Fitting a nanobody to a clostridial DUF2325 domain

How does a binder cover greasy side chains when charged groups and loop backbone lie right beside them? Hydrophobic surface rewards burial, but polar groups need new partners if they lose their water. A nanobody faces this problem on the target here, a DUF2325 domain-containing protein from Clostridia.

The target sequence, possibly one domain of the protein, is: MCLFLVGGDRLGNINRNLLEWGFTEIVHIDGRKSPSPKQITIPAKTDAVVVLTDFINHNTCEIIKKQAKERDIPIVFSKRSWACLACKLRTISC

The starting nanobody is: QVQLVESGGGLVQPGRSLRLSCAASGYDGDFFMMAWYRQAPGKQRELVASILIGGSTNYADSVKGRFTISRDNGKNTVYLQMNSLKPEDTAVYYCNVGGPLYWGQGTQVTVSS

In silico complex, binder last:
């Protein structure tokens, strides 16, 4: 079960905590070091997308939102804190 | 307050099948992830299968090809179809939603001749 995580420069405990929740692979892209907006593509094996809103380029965020919608992939927006992300991952209506 | 009701456990012979069900109540939305865990005597609890809101699944290697997880989002219910059961599948099976927060009380599955 593959999670595509965009934003933030360092994940701290988020990476370990996500693996403990049952994600088997985490692909992380630093939202500030992305090569270019046109090169950002959600990986083909992605089961869910998380966008960390604290450290992400607006154009990158909009590209990811569009791609997730087109591929019907669940997408979650959260601040870079485990408390906020855990709430968002608990239910889609959090 | 979320409550989980598990059913479908029991005693069966090797090679037979069981279907576990877990209904979540007390919450009006859909859970992002639903899962089944199991704990055998003297062992740590382990993930058996999980399923995301989008339908993606993950299985422990020991159950791949034999077990199938599914969910009914309209009823907040998760199922585990367990085929070709083996004695090593003997455990208490726990329903889990909301990450580490909400657990059922468990249902016993015993596979024995």
């Amino acid at each position: 079960m593959c999670l595509f995580l965009v934003g933030g420069d360092r994940l701290g405990n988020i990476n370990r905590n996500l693996l403990e929740w049952g994600f088997t692979e985490i692909v992380h892209i630093d939202g500030r070091k992305s090569p270019s907006p046109k090169q950002i593509t959600i990986p083909a094996k992605t089961d869910a997308v998380v966008v960390l809103t604290d450290f992400i380029n607006h154009n990158t965020c909009e590209i990811i939102k569009k791609q997730a919608k087109e591929r019907d992939i669940p997408i979650v927006f959260s601040k870079r804190s485990w408390a906020c992300l855990a709430c968002k991952l608990r239910t889609i209506s959090c | 307050q979320v409550q989980l009701v598990e059913s479908g456990g029991g005693l069966v012979q090797p090679g037979r099948s069981l279907r576990l069900s877990c209904a979540a109540s007390g919450y009006d939305g859909d859970f992002f992830m639903m899962a089944w865990y199991r704990q055998a005597p003297g062992k740590q609890r382990e993930l058996v299968a999980s399923i995301l809101i989008g339908g993606s699944t993950n299985y422990a290697d020991s159950v791949k090809g034999r077990f199938t997880i599914s969910r009914d989002n309209g009823k907040n219910t998760v199922y585990l179809q367990m085929n070709s059961l083996k004695p090593e599948d003997t455990a208490v099976y726990y329903c889990n939603v909301g990450g580490p927060l909400y657990w059922g009380q468990g249902t016993q599955v015993t596979v024995s001749s």

Residues are numbered sequentially along each chain, without an antibody numbering scheme. All structures and binding outcomes here are computed predictions, with no measured affinities behind them.

At the start, the binder's CDR1 lies along target residues Leu89 to Ser93, with its Phe32 against target Val76 and Leu89. CDR2 reaches target Met1, Phe23, Asp47, Pro74 and Ile92, while CDR3 meets Trp21 and Arg90. Each mutant is compared with the parent, meaning the best design so far.

What does F31E do in CDR1? It is predicted to diminish binding. The binder's Phe31 rests against target Thr91, whereas the glutamate mutant cannot be placed reliably on the target. Trading a nonpolar ring for a charge that prefers water probably weakens this contact.

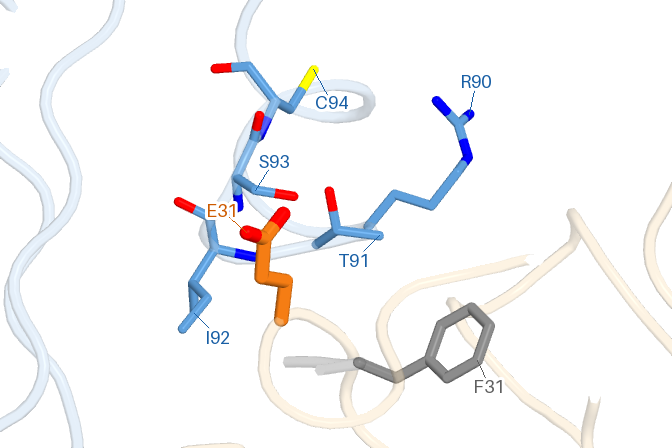
F31E laid onto the parent's pose near target Arg90, Thr91 and Ile92, with the old side chain gray, the new one orange and target residues blue. Dashes in these pictures mark polar contacts in a single prediction; the text follows the consensus of the predictions, so the two can differ.

How does G98M fare in CDR3? Predicted affinity is lower. The binder's Gly98 only grazes target Trp21 and Arg90, and with methionine the binding mode becomes uncertain. Glycine may be needed for its small size or its backbone freedom.

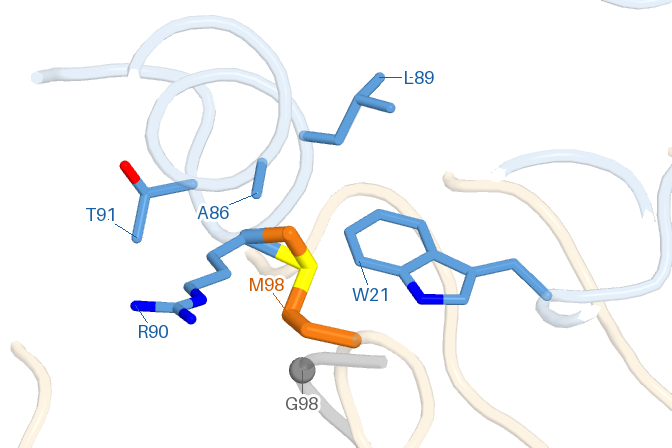
G98M with target Trp21, Leu89 and Arg90.

What follows from S56R in CDR2? This edit is predicted to boost binding. The binder's Ser56 touches target Asp47 and hydrogen-bonds to it. Arginine gives up that bond but stays against Asp47 and reaches the backbone of target Arg71 for a new one. Its length, and perhaps its positive charge near an acid, plausibly explain the gain. This mutant becomes the parent.

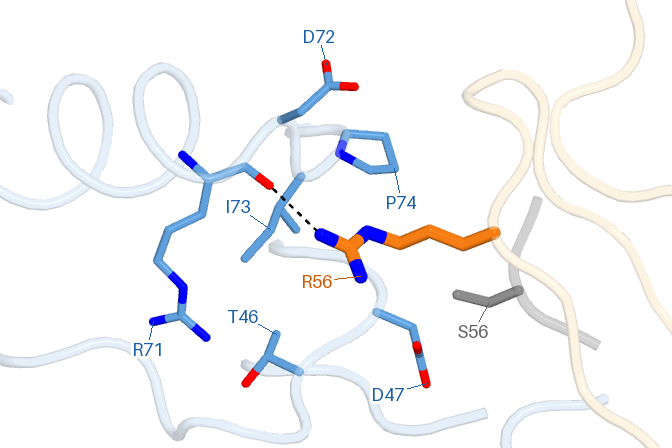
S56R with target Asp47, Arg71 and their neighbors.

Does D30T in CDR1 change the outcome? The score is essentially unchanged, so the parent stays. The binder's Asp30 makes backbone hydrogen bonds with target Thr91 and Ile92. Threonine keeps these and adds contact with Ile92, suggesting that the negative charge is dispensable.

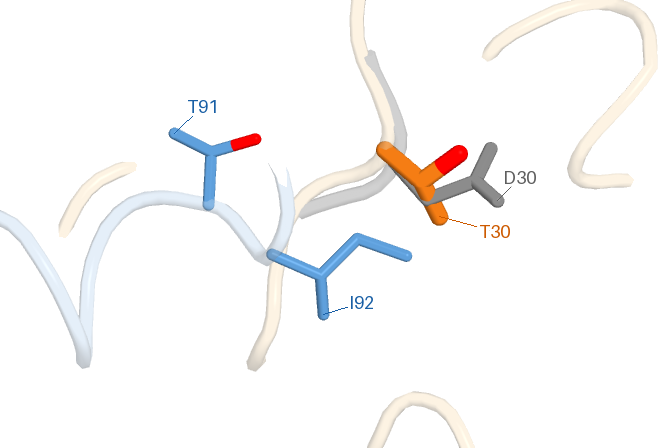
D30T with target Thr91 and Ile92.

What about G29I, one position earlier? It is expected to hurt badly. The binder's Gly29 skims target Thr91 and Ser93, and the isoleucine mutant has no dependable docked structure. A branched side chain may crowd the target or restrict the bend of CDR1.

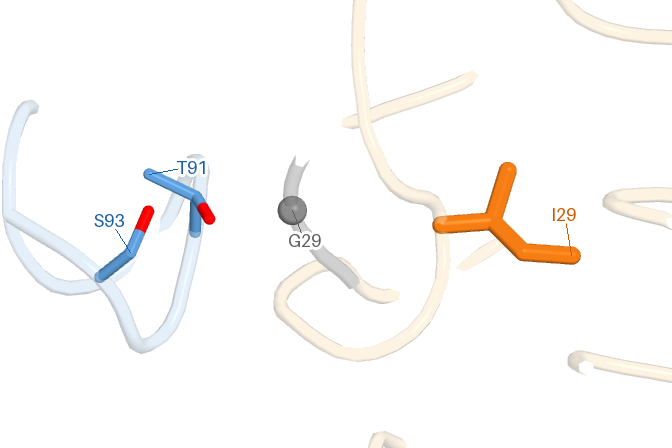
G29I laid onto the parent's pose near target Thr91 and Ser93.

How does D30N compare with the parent? Predicted affinity is about the same, and the edit is not kept. The binder's Asp30 bonds with target Thr91 and Ile92 give way to faint contact with Arg90, Thr91 and Ile92. The contacts do not explain why this costs so little.

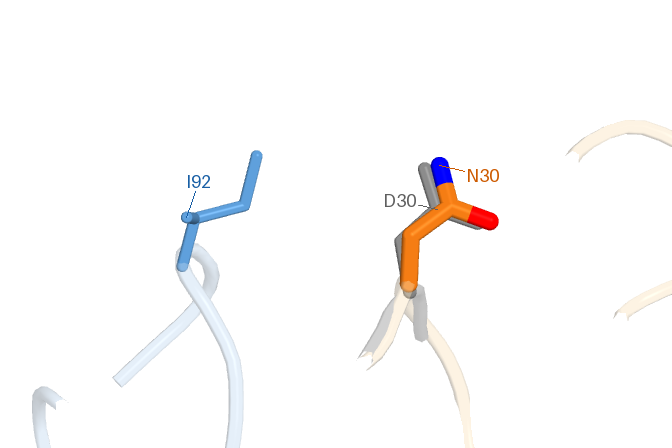
D30N with target Ile92.

What is the effect of F32H in CDR1? The mutant is far inferior by the score. The binder's Phe32 nestles among target Ala48, Pro74, Val76 and Leu89, while its backbone pairs with that of Arg90. With histidine, no trustworthy pose emerges. A smaller, polar ring is probably a poor match for this hydrophobic pocket.

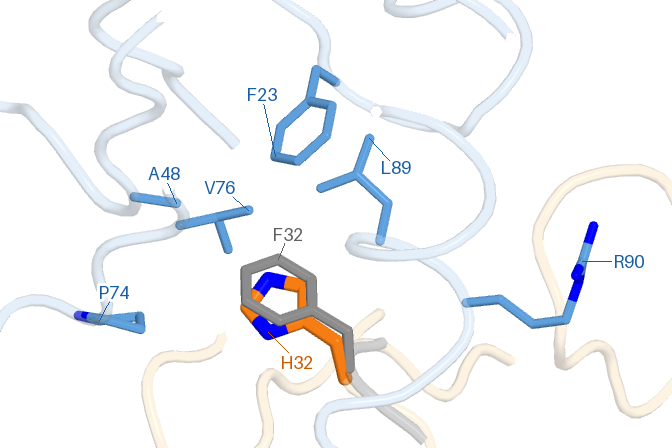
F32H laid onto the parent's pose among target Ala48, Pro74, Val76 and Leu89.

How does G98L turn out? Predicted affinity is much lower. The light touch of the binder's Gly98 on target Trp21 and Arg90 again gives way to an uncertain complex. Like methionine, leucine may be too bulky despite the hydrophobic surface nearby.

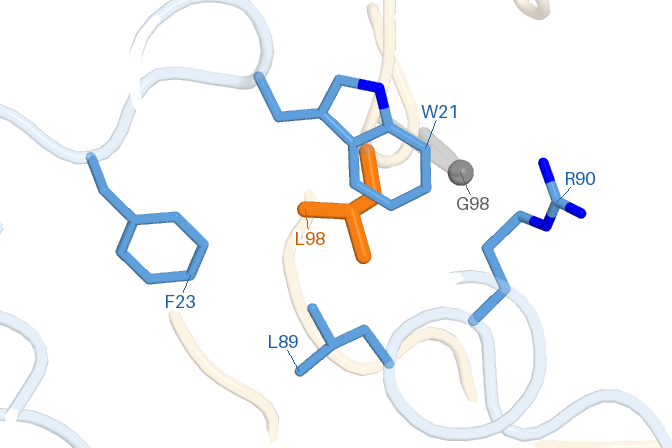
G98L with target Trp21, Phe23, Leu89 and Arg90.

What does Y27S do in CDR1? It is expected to help. The binder's Tyr27 lies against target Thr91 and hydrogen-bonds to it, whereas serine hardly reaches it. However, binder Asp28 gains a backbone hydrogen bond to target Ser93, so removing the ring may let the loop settle differently. The new parent carries Y27S+S56R.

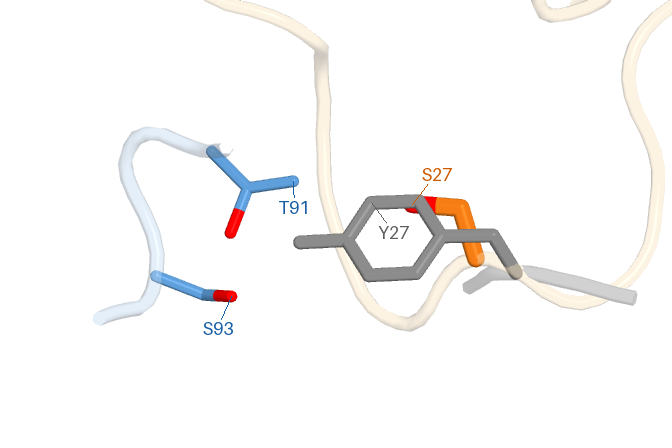
Y27S with target Thr91 and Ser93.

And G99S in CDR3? It is predicted to diminish binding sharply. The binder's Gly99 brushes target Trp21, and the serine mutant's placement is unreliable. Since even this small addition is costly, the loop may need a backbone shape that favors glycine.

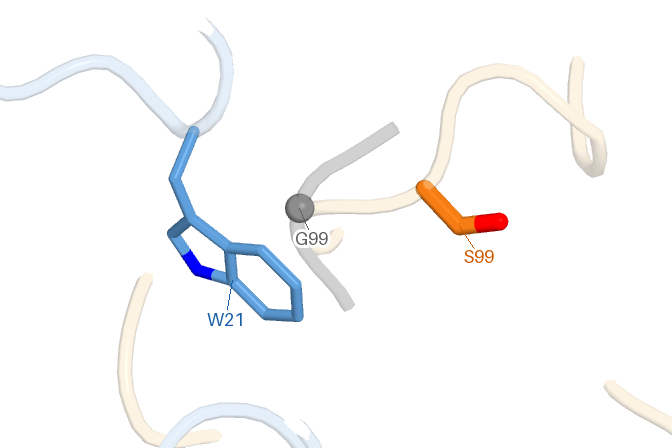
G99S laid onto the parent's pose near target Trp21.

Where does D30V leave the design? It is inferior by the score. Valine keeps the backbone bond that the binder's Asp30 makes with target Ile92, but loses the close packing there. Binder Met33 gains contact with target Trp21, evidently without making up the difference.

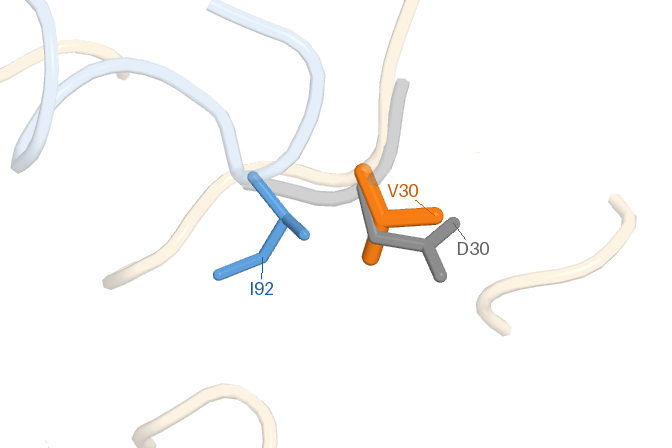
D30V with target Ile92.

What happens with D30L? Predicted affinity is lower. Leucine also keeps the backbone bond to target Ile92 without the packing, and binder Asp28 loses its bond to target Ser93. Threonine and asparagine were neutral, although in an earlier parent, so position 30 seems to prefer a polar side chain.

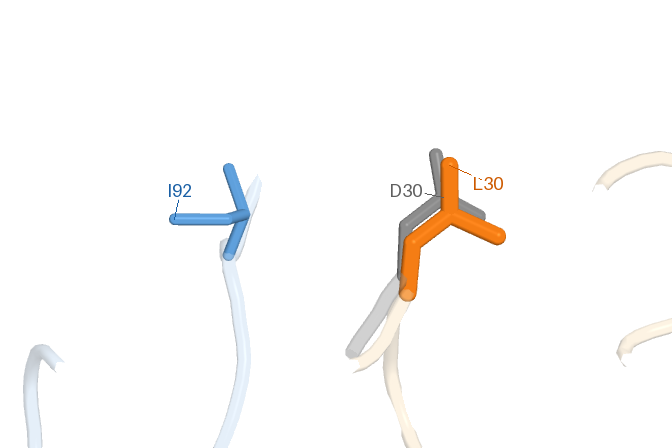
D30L with target Ile92.

How does G98N perform? It is expected to hurt severely. Where the binder's Gly98 sits lightly by target Trp21 and Arg90, asparagine leaves the pose unresolved. Polar and hydrophobic replacements both fare poorly, pointing to space or backbone geometry as the likely constraint.

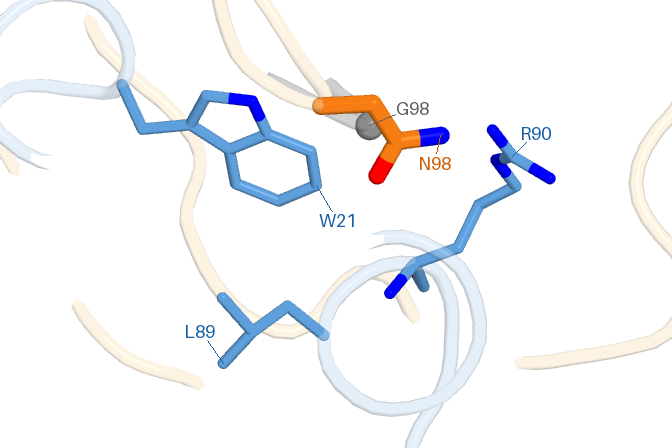
G98N with target Trp21, Leu89 and Arg90.

What comes of Y102P in CDR3? The mutant is superior by the score. Tyrosine and proline both make only marginal contact with target Arg90, but the surroundings change. Binder Val97 and Gly98 gain backbone hydrogen bonds to Arg90, and binder Phe31 now leans on it. The binder loses its Asp28 bond to target Ser93 and its Pro100 contact with target Trp21. Proline restricts the backbone and may hold CDR3 in a shape that suits Arg90. The parent now carries Y27S+S56R+Y102P.

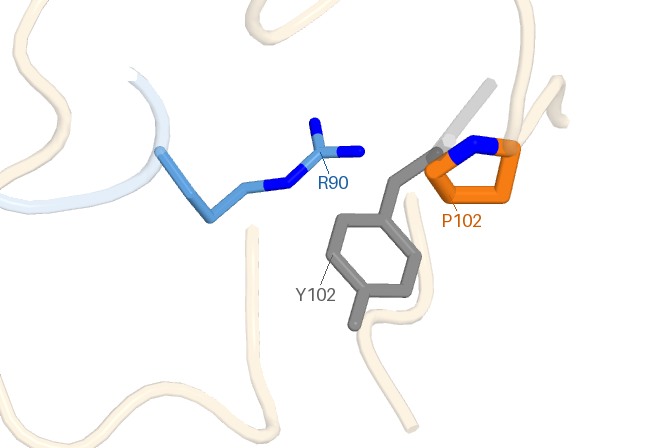
Y102P with target Arg90.

How does G29L fare in this parent? Predicted affinity is far lower. The binder's Gly29 makes only glancing contact with target Thr91 and Ser93, and leucine yields no credible pose. As with isoleucine, crowding or lost flexibility is a reasonable explanation.

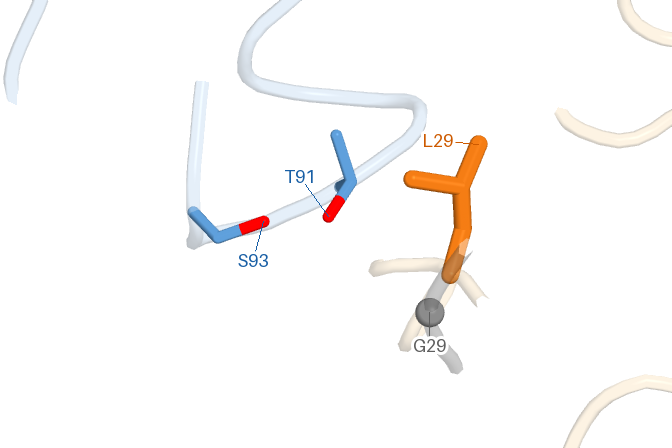
G29L laid onto the parent's pose near target Thr91 and Ser93.

What does F31L do? Predicted binding holds about level, and the parent is retained. The binder's Phe31 covers target Arg90 and Thr91. Leucine keeps only the Arg90 contact, and binder Asp30 loses its backbone bond to target Ile92. Set beside the earlier glutamate mutant, this suggests that nonpolar character matters more here than an aromatic ring.

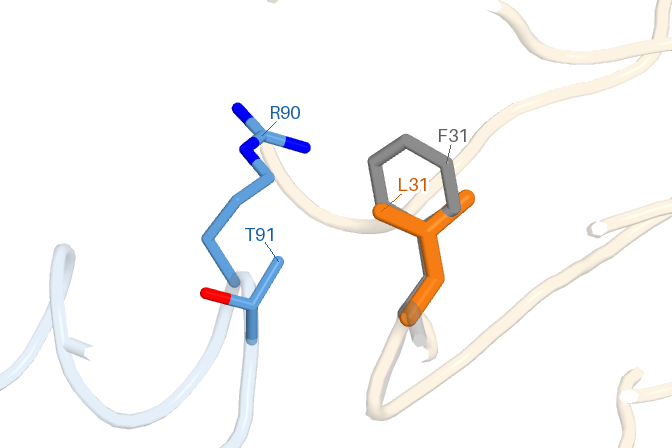
F31L with target Arg90 and Thr91.

The best design overall is Y27S+S56R+Y102P, which is far superior to the start by the score and has a confidently modelled interface.

Its sequence is: QVQLVESGGGLVQPGRSLRLSCAASGSDGDFFMMAWYRQAPGKQRELVASILIGGRTNYADSVKGRFTISRDNGKNTVYLQMNSLKPEDTAVYYCNVGGPLPWGQGTQVTVSS

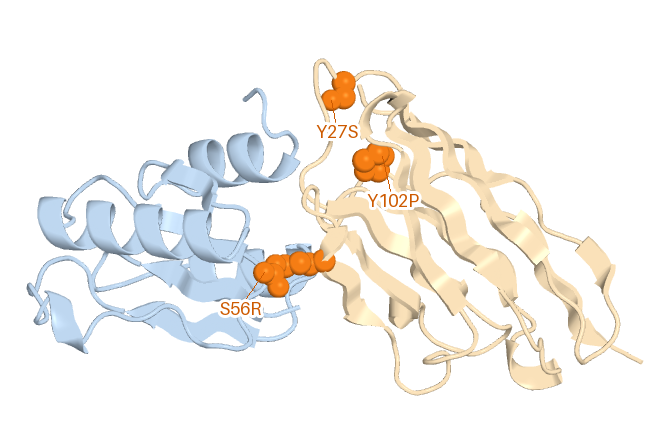
The whole final complex, with the target pale blue, the binder pale orange and the side chains that differ from the start shown as orange spheres.

For this target, the predictions favor a hydrophobic anchor surrounded by backbone hydrogen bonds. Binder Phe32 fills the pocket of target Ala48, Pro74, Val76 and Leu89, while phenylalanine or leucine at binder position 31 covers target Arg90. Binder Met33, Leu52 and Ile53 add nonpolar contacts, though no edits probe them. The backbones of binder Val97, Gly98 and Leu101 bond to target Arg90, in an arrangement apparently helped by proline at 102. Arginine suits binder position 56, beside target Asp47 and Arg71, serine is preferred to tyrosine at 27, and a small polar residue suits 30.

The predictions argue against glutamate at binder position 31, histidine at 32 and hydrophobic side chains at 30. They also favor keeping binder Gly29, Gly98 and Gly99, where every replacement tried lowers predicted affinity even though the glycines make only light contact.